Target, the cold shock-like protein CspA from Legionellaceae: MQTGTVIRFNKIKGYGFISENSTGKEIFVHFSNVQSEGYKELKEGQRVNYVLKQGERGEFATQVSIIL

Starting antibody Fv: VH: QVQLPESGPRLVKPSETLSLTCSVSGESISNRYYLWTWIRQHPGKGLEWIGNINYESLYNYSPSLKTRLTISIDTSKNQFYLRLNSATAADTAVYYCARVNREYNPTVPGLLYMDVWGQGTTVTVSS VL: DIVMTQSPLSLPVTPGEPASISCRSSQSVRPYDLAPQPDWYLQKPGQSPQLLIYLTSYRFSGVPDRFSGSGSGTYFTLKISRVEAEDVGVYYCMQSLDSSYTFGQGTKVEIK

The site is a sheet face bearing the target's Tyr15, Phe17, Phe28, His30 and Phe60, bordered by a short helix at Phe31 and by loops carrying Lys11 to Lys13, Glu56 and Arg57. In the starting design, CDR-H3 lies across this face, CDR-H1 and CDR-H2 reach Phe31 and Ile12, and the VL loops meet Lys13, Phe17, Phe28 and the Arg57 loop.

Antibody residues are marked VH or VL and numbered sequentially along each chain; unmarked residues belong to the target. All structures and effects on binding are a prediction model's estimates, not measurements.

Step 1, VH Y104F in CDR-H3, is expected to enhance affinity. VH Tyr104 rests against His30 and Phe60, and the phenylalanine keeps both while also reaching Phe28. A ring without the polar hydroxyl probably settles better into this aromatic patch. Elsewhere, VL Leu34 gains Phe17, while the hydrogen bonds from VL Tyr58 to Glu56 and from the VL Asp98 backbone to Lys13 disappear. This variant becomes the working design.

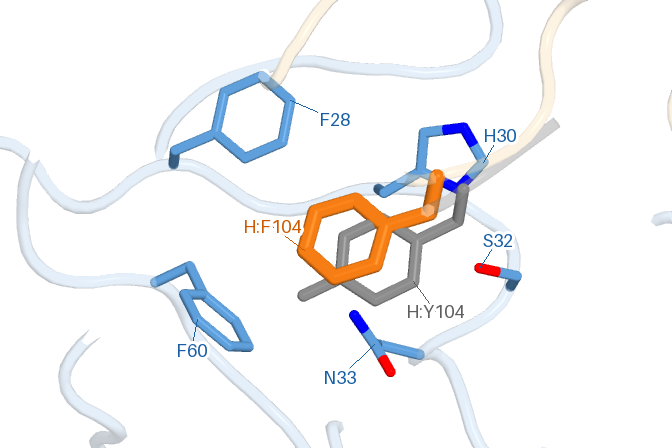
VH Y104F near Phe28, His30 and Phe60, with the old side chain in gray, the new one in orange and target residues in blue. In every panel, a dashed line is a polar contact in that particular model; the text goes by what most predictions agree on, which may be fewer bonds.

Step 2 makes the replacement VL Y58N in CDR-L2, and predicted affinity is essentially unchanged. The tyrosine has no stable contact in the working design, and the asparagine only grazes Arg57, so little seems to depend on this ring. A new hydrogen bond from VL Ser99 to Asn10 brings no evident benefit. The replacement is not kept.

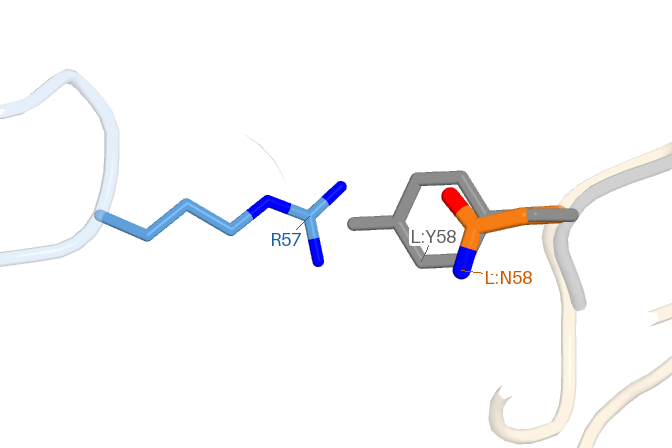
VL Y58N beside Arg57.

Step 3 combines VH L35I, F104N and P109L, which together are expected to reduce affinity sharply. Beforehand, VH Leu35 brushes Ile12, VH Phe104 sits among Phe28, His30 and Phe60, and VH Pro109 lies against Phe28. The variant cannot be placed reliably on the target. Exchanging the ring for a small polar amide is a plausible cause, though the other replacements may contribute. All are discarded.

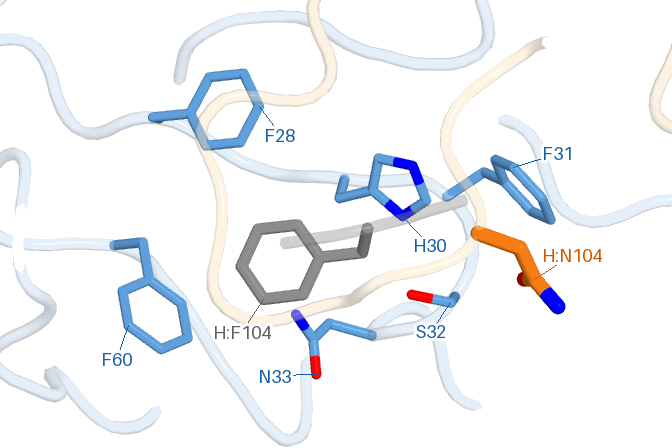
VH F104N with Phe28, His30 and Phe60.

In step 4, VL Y32H in CDR-L1 is expected to enhance affinity. The tyrosine, which by now leans on Arg8, gives way to a histidine that lies against Phe17 and Glu26. A smaller ring with polar nitrogens may suit this boundary between an aromatic and an acidic residue. The VL Asp98 backbone regains its bond to Lys13, and VL Leu34 leaves Phe17. VL His32 joins the working design.

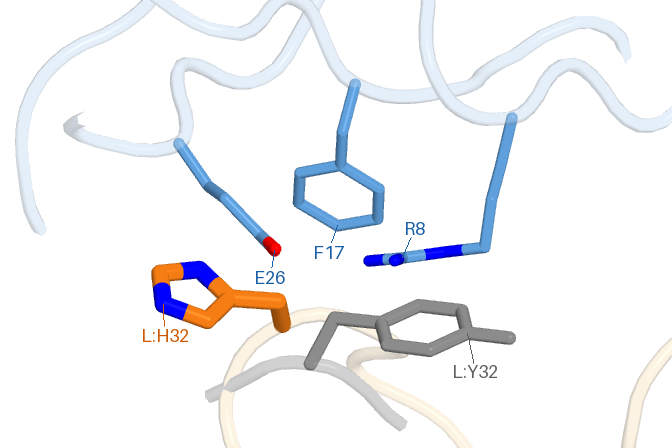
VL Y32H with Arg8, Phe17 and Glu26.

Step 5 introduces VH R102W in CDR-H3, and a large drop in affinity is expected. The arginine hydrogen-bonds to the Ile12 backbone through its side chain and to His30 through its own backbone, and it also lies against Phe31. With tryptophan, no dependable binding arrangement emerges. A rigid indole probably cannot reproduce the reach and hydrogen bonding of arginine, which stays.

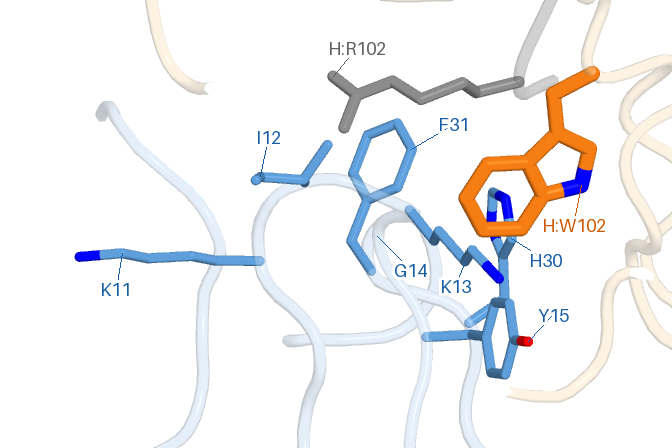
VH R102W near Ile12, His30 and Phe31.

Step 6, comprising VH F104Y, VH G110A and VL L34M, is expected to reduce affinity. VH Tyr104 keeps the phenylalanine's partners. VH Ala110 presses on Phe28, which the glycine only skims, and VL Met34 extends the leucine's Phe28 contact to Arg57, Gly58 and Phe60. The broader contact does not explain the decline. Restoring the hydroxyl may cost something, as step 1 suggests, but its share is unresolved, and the set is dropped.

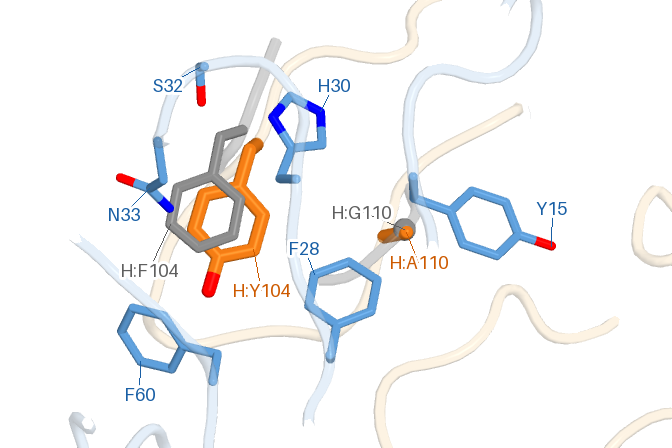
VH F104Y and G110A with Tyr15, Phe28, His30 and Phe60.

Step 7 brings together VH P106I, VL Y58E and VL S99G, with a steep expected loss of affinity. In the working design, VH Pro106 rests on Phe60, VL Tyr58 lightly touches Glu56 and Arg57, and VL Ser99 grazes Asn10 and Lys13. The new complex is too uncertain to interpret. Losing the proline could loosen CDR-H3, and the glutamate could repel Glu56, but neither effect is isolated. None is retained.

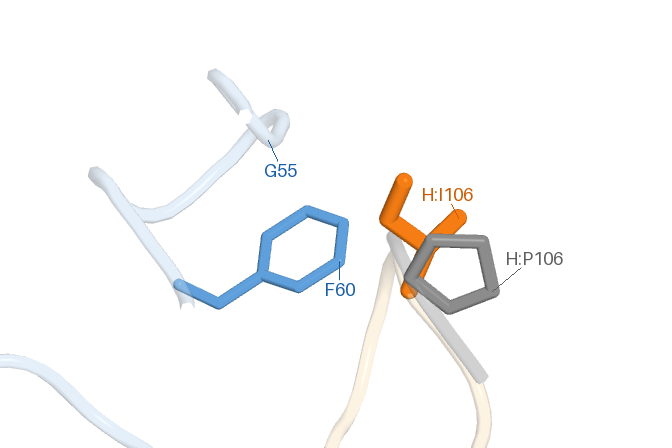
VH P106I with Gly55 and Phe60.

In step 8, VH G110R in CDR-H3 is expected to reduce affinity greatly. The glycine barely reaches Tyr15 and Phe28, whereas the arginine lies against both. VL Leu34 loses Phe28, and the VL Leu55 backbone gains a bond to Arg57. The long, charged side chain may crowd the aromatic face and displace existing packing, so the working design keeps its glycine.

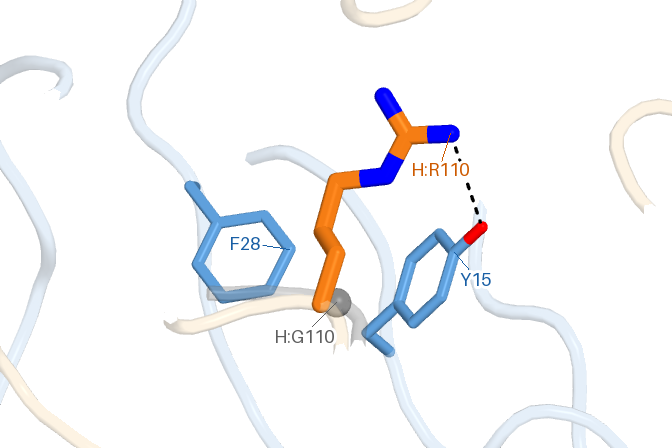
VH G110R against Tyr15 and Phe28.

Step 9 applies VH L58D, VH G110L and VL A35S, and lower affinity is expected. In CDR-H2, VH Asp58 forms a salt bridge with Lys11 but gives up the leucine's contact with Ile12. VH Leu110 fills in against Tyr15 and Phe28, and VL Ser35 grazes Phe17, where the alanine has no steady partner. The VL Leu97 backbone bonds to Tyr15, but VL Arg30 comes close to the like-charged Arg57. Repulsion, crowding or lost hydrophobic contact could each outweigh the new bonds. The variant is set aside.

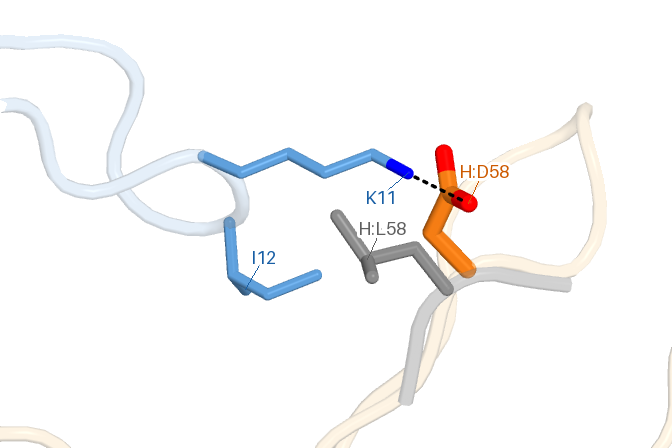
VH L58D with Lys11 and Ile12.

Step 10 consists of VH R32E, VL P31L and VL S99N, together expected to enhance affinity. In CDR-H1, VH Glu32 retains the arginine's packing on Phe31 and adds a salt bridge to Lys40. In CDR-L3, VL Asn99 hydrogen-bonds to Asn10, which the serine only brushes. VL position 31 has no stable contact before or after. CDR-H2 also engages Tyr39, through a hydrogen bond from VH Asn54 and packing by VH Tyr55 and VH Glu56. Better charge and polar pairing may explain the gain, although no single replacement can be credited. All three enter the working design.

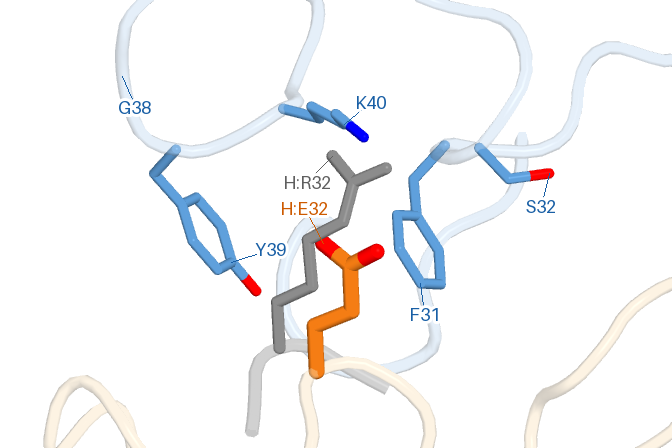
VH R32E with Phe31, Tyr39 and Lys40.

Step 11, with VH E32R, VH F104S and VL P36A, is expected to reduce affinity severely. VH Arg32 still meets Phe31 and Lys40, but a like charge replaces the salt bridge. VH Ser104 loses the ring's aromatic partners, and VL Ala36 loses the proline's contact with Tyr15. Packing on Tyr39 also recedes. Gains elsewhere, including a hydrogen bond from VL His32 to Glu26, apparently cannot offset these combined losses, and the set is rejected.

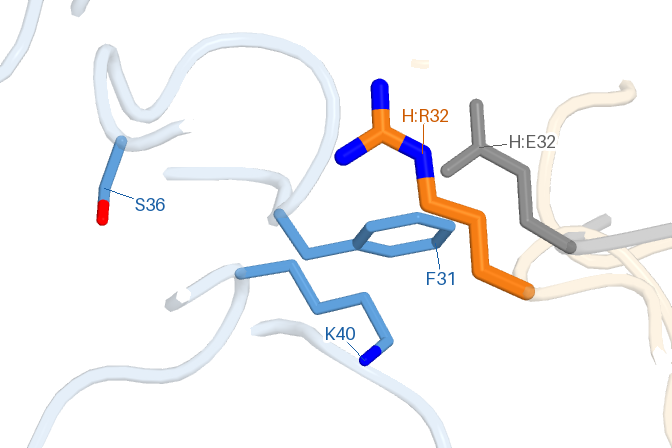
VH E32R with Phe31 and Lys40.

For step 12, the replacements are VH Y59N, VH L112Y and VL L34V, and expected affinity falls markedly. VH position 59 only grazes Ile12 in either form. VH Tyr112 keeps the leucine's packing on Lys13 and Tyr15 and adds a hydrogen bond to the Lys13 backbone. VL Val34 holds Phe28 and Arg57, gaining Gly58 and a backbone bond to Arg57 but losing Phe60, while VH Tyr55 leaves Tyr39. These mixed changes do not readily account for so large a decline. The working design stands.

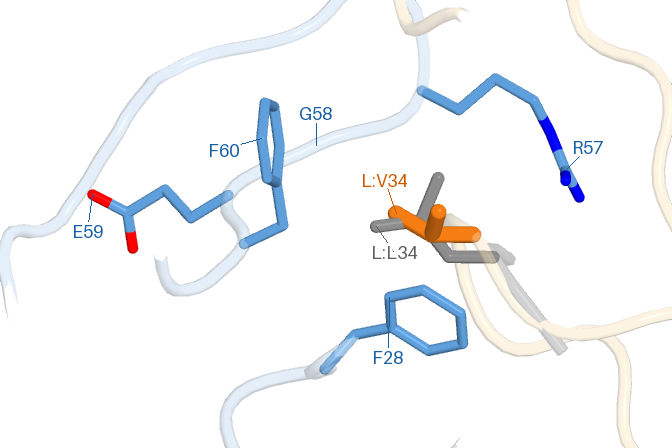
VL L34V with Phe28, Arg57, Gly58 and Phe60.

Step 13, VH G110F, is expected to reduce affinity. The glycine now has no steady contact, while the phenylalanine meets Tyr15, Phe28 and His30. As with arginine, added contact at this position brings no predicted benefit. CDR-H3 may need the small size or backbone freedom of glycine, which is retained.

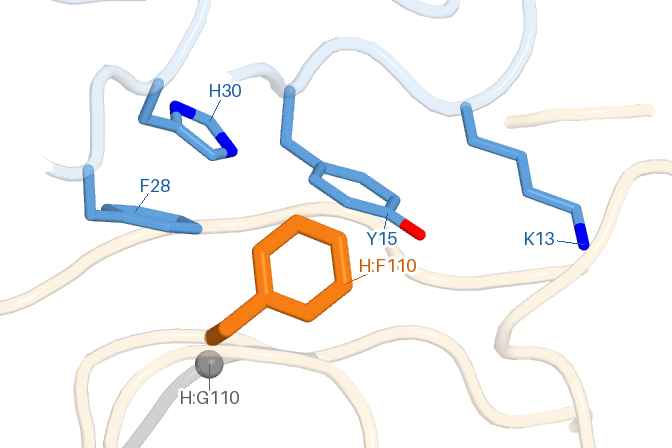
VH G110F among Tyr15, Phe28 and His30.

Step 14 groups VL D33S, Q37F and D98I, for which much weaker binding is expected. VL Asp33 bonds to Arg57 through its backbone; the serine instead bonds to the Arg57 backbone and packs on that residue. VL Phe37 loses the glutamine's slight touch on Arg57, and VL Ile98 preserves the backbone bond to Lys13. The contacts leave the loss largely unexplained, though removing negative charges near Arg57 and Lys13 may weaken electrostatic attraction. None is carried forward.

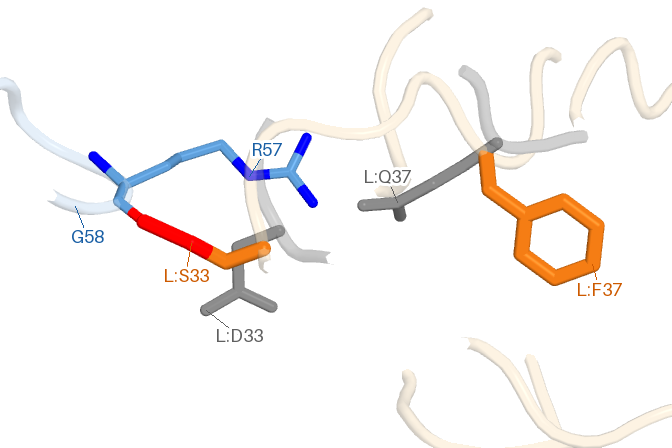
VL D33S and Q37F near Arg57 and Gly58.

In step 15, VH F104R is expected to reduce affinity substantially. The arginine abandons Phe28, His30 and Phe60, leaving only a bond from its backbone to Ser32. VH Pro106 and VH Thr107 pick up His30 and Phe60, respectively, while contacts with Lys11, Tyr15 and Arg57 are lost elsewhere. The flexible, charged side chain seems a poor substitute for a flat ring, and the phenylalanine remains.

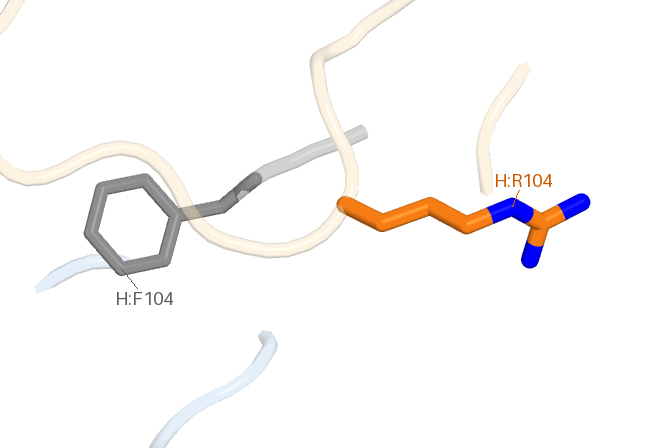
VH F104R, with the old binder superimposed on the new pose and no target residue close enough to be drawn.

Step 16 makes VL Y101F in CDR-L3, with no appreciable change in expected affinity. The tyrosine lies against Lys13, whereas the phenylalanine has no stable partner. That contact therefore appears to contribute little, and the working design is left as it is.

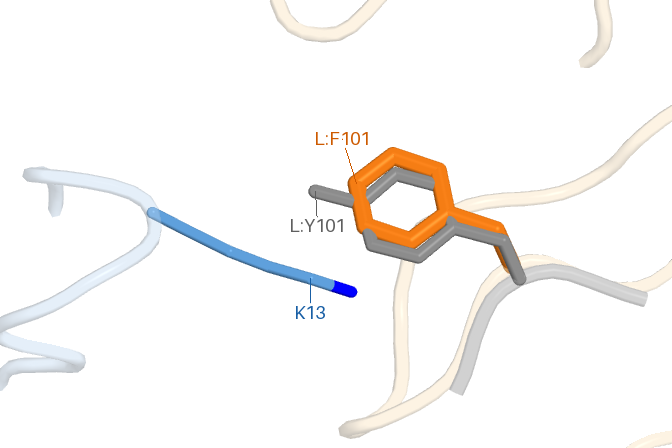
VL Y101F beside Lys13.

Step 17 applies VH R102W to the current working design, and it is expected to reduce affinity drastically. The arginine still links the Ile12 backbone, His30 and Phe31, and the tryptophan variant again yields no trustworthy complex. The contacts acquired in step 10 evidently cannot compensate, so the arginine is kept.

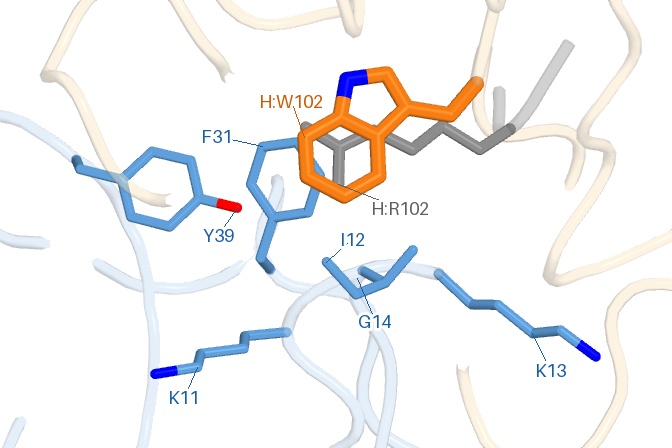
VH R102W near Lys11, Ile12, Lys13 and Phe31.

Step 18, VH F104L, carries a large expected reduction in affinity. Leucine keeps His30 but loses Phe28 and Phe60. VH Thr107 moves onto Phe60 and VL Leu34 onto Phe17, while CDR-L1 loses contacts with Arg57 and VH Tyr55 leaves Tyr39. Hydrophobicity alone appears insufficient, probably because a broad, flat ring is needed to span the patch. The replacement is not adopted.

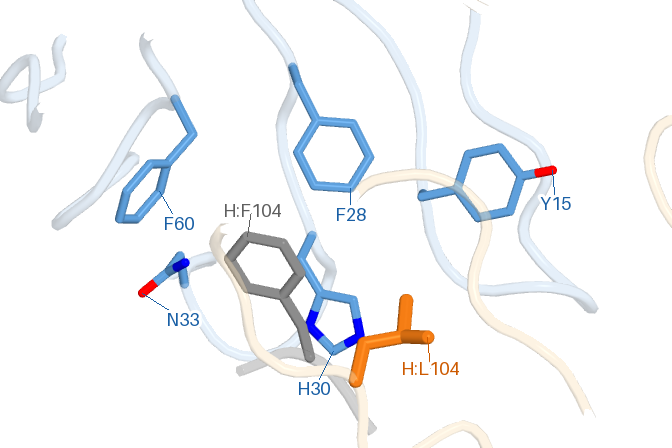
VH F104L with Phe28, His30 and Phe60.

The best design overall is the working design from step 10, carrying VH R32E and Y104F with VL P31L, Y32H and S99N. It is expected to bind far more strongly than the starting Fv, with moderate confidence in the predicted interface.

Final sequences: VH: QVQLPESGPRLVKPSETLSLTCSVSGESISNEYYLWTWIRQHPGKGLEWIGNINYESLYNYSPSLKTRLTISIDTSKNQFYLRLNSATAADTAVYYCARVNREFNPTVPGLLYMDVWGQGTTVTVSS VL: DIVMTQSPLSLPVTPGEPASISCRSSQSVRLHDLAPQPDWYLQKPGQSPQLLIYLTSYRFSGVPDRFSGSGSGTYFTLKISRVEAEDVGVYYCMQSLDNSYTFGQGTKVEIK

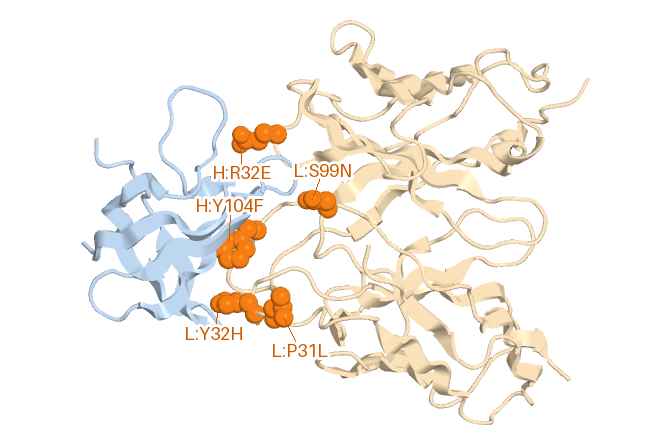
The whole final complex, with the target in pale blue, the binder in pale orange and side chains that differ from the start as orange spheres.

The predictions favor a binder that covers the aromatic face of CspA and pairs with the polar groups around it. The clearest preferences lie in CDR-H3. VH position 104 wants phenylalanine against Phe28, His30 and Phe60; tyrosine does less well, and leucine and arginine do far worse. VH position 102 favors arginine, which reaches the Ile12 backbone, over tryptophan. VH position 110 is best left as glycine, since every variant with a side chain there is predicted to bind more weakly.

Around this core, the predictions favor histidine over tyrosine at VL position 32, next to Phe17. VH Glu32 opposite Lys40 and VL Asn99 opposite Asn10 are supported only as a group with VL Leu31. Nonpolar packing by VH Pro106, VH Leu112, VL Leu34 and VL Pro36, and the acidic VL Asp33 and VL Asp98, seem worth preserving, although each is changed only in combination. VL positions 58 and 101 tolerate asparagine and phenylalanine, respectively. The changes to avoid are removing the central ring, replacing the anchoring arginine with a bulky aromatic, and enlarging the CDR-H3 glycine merely to add contact.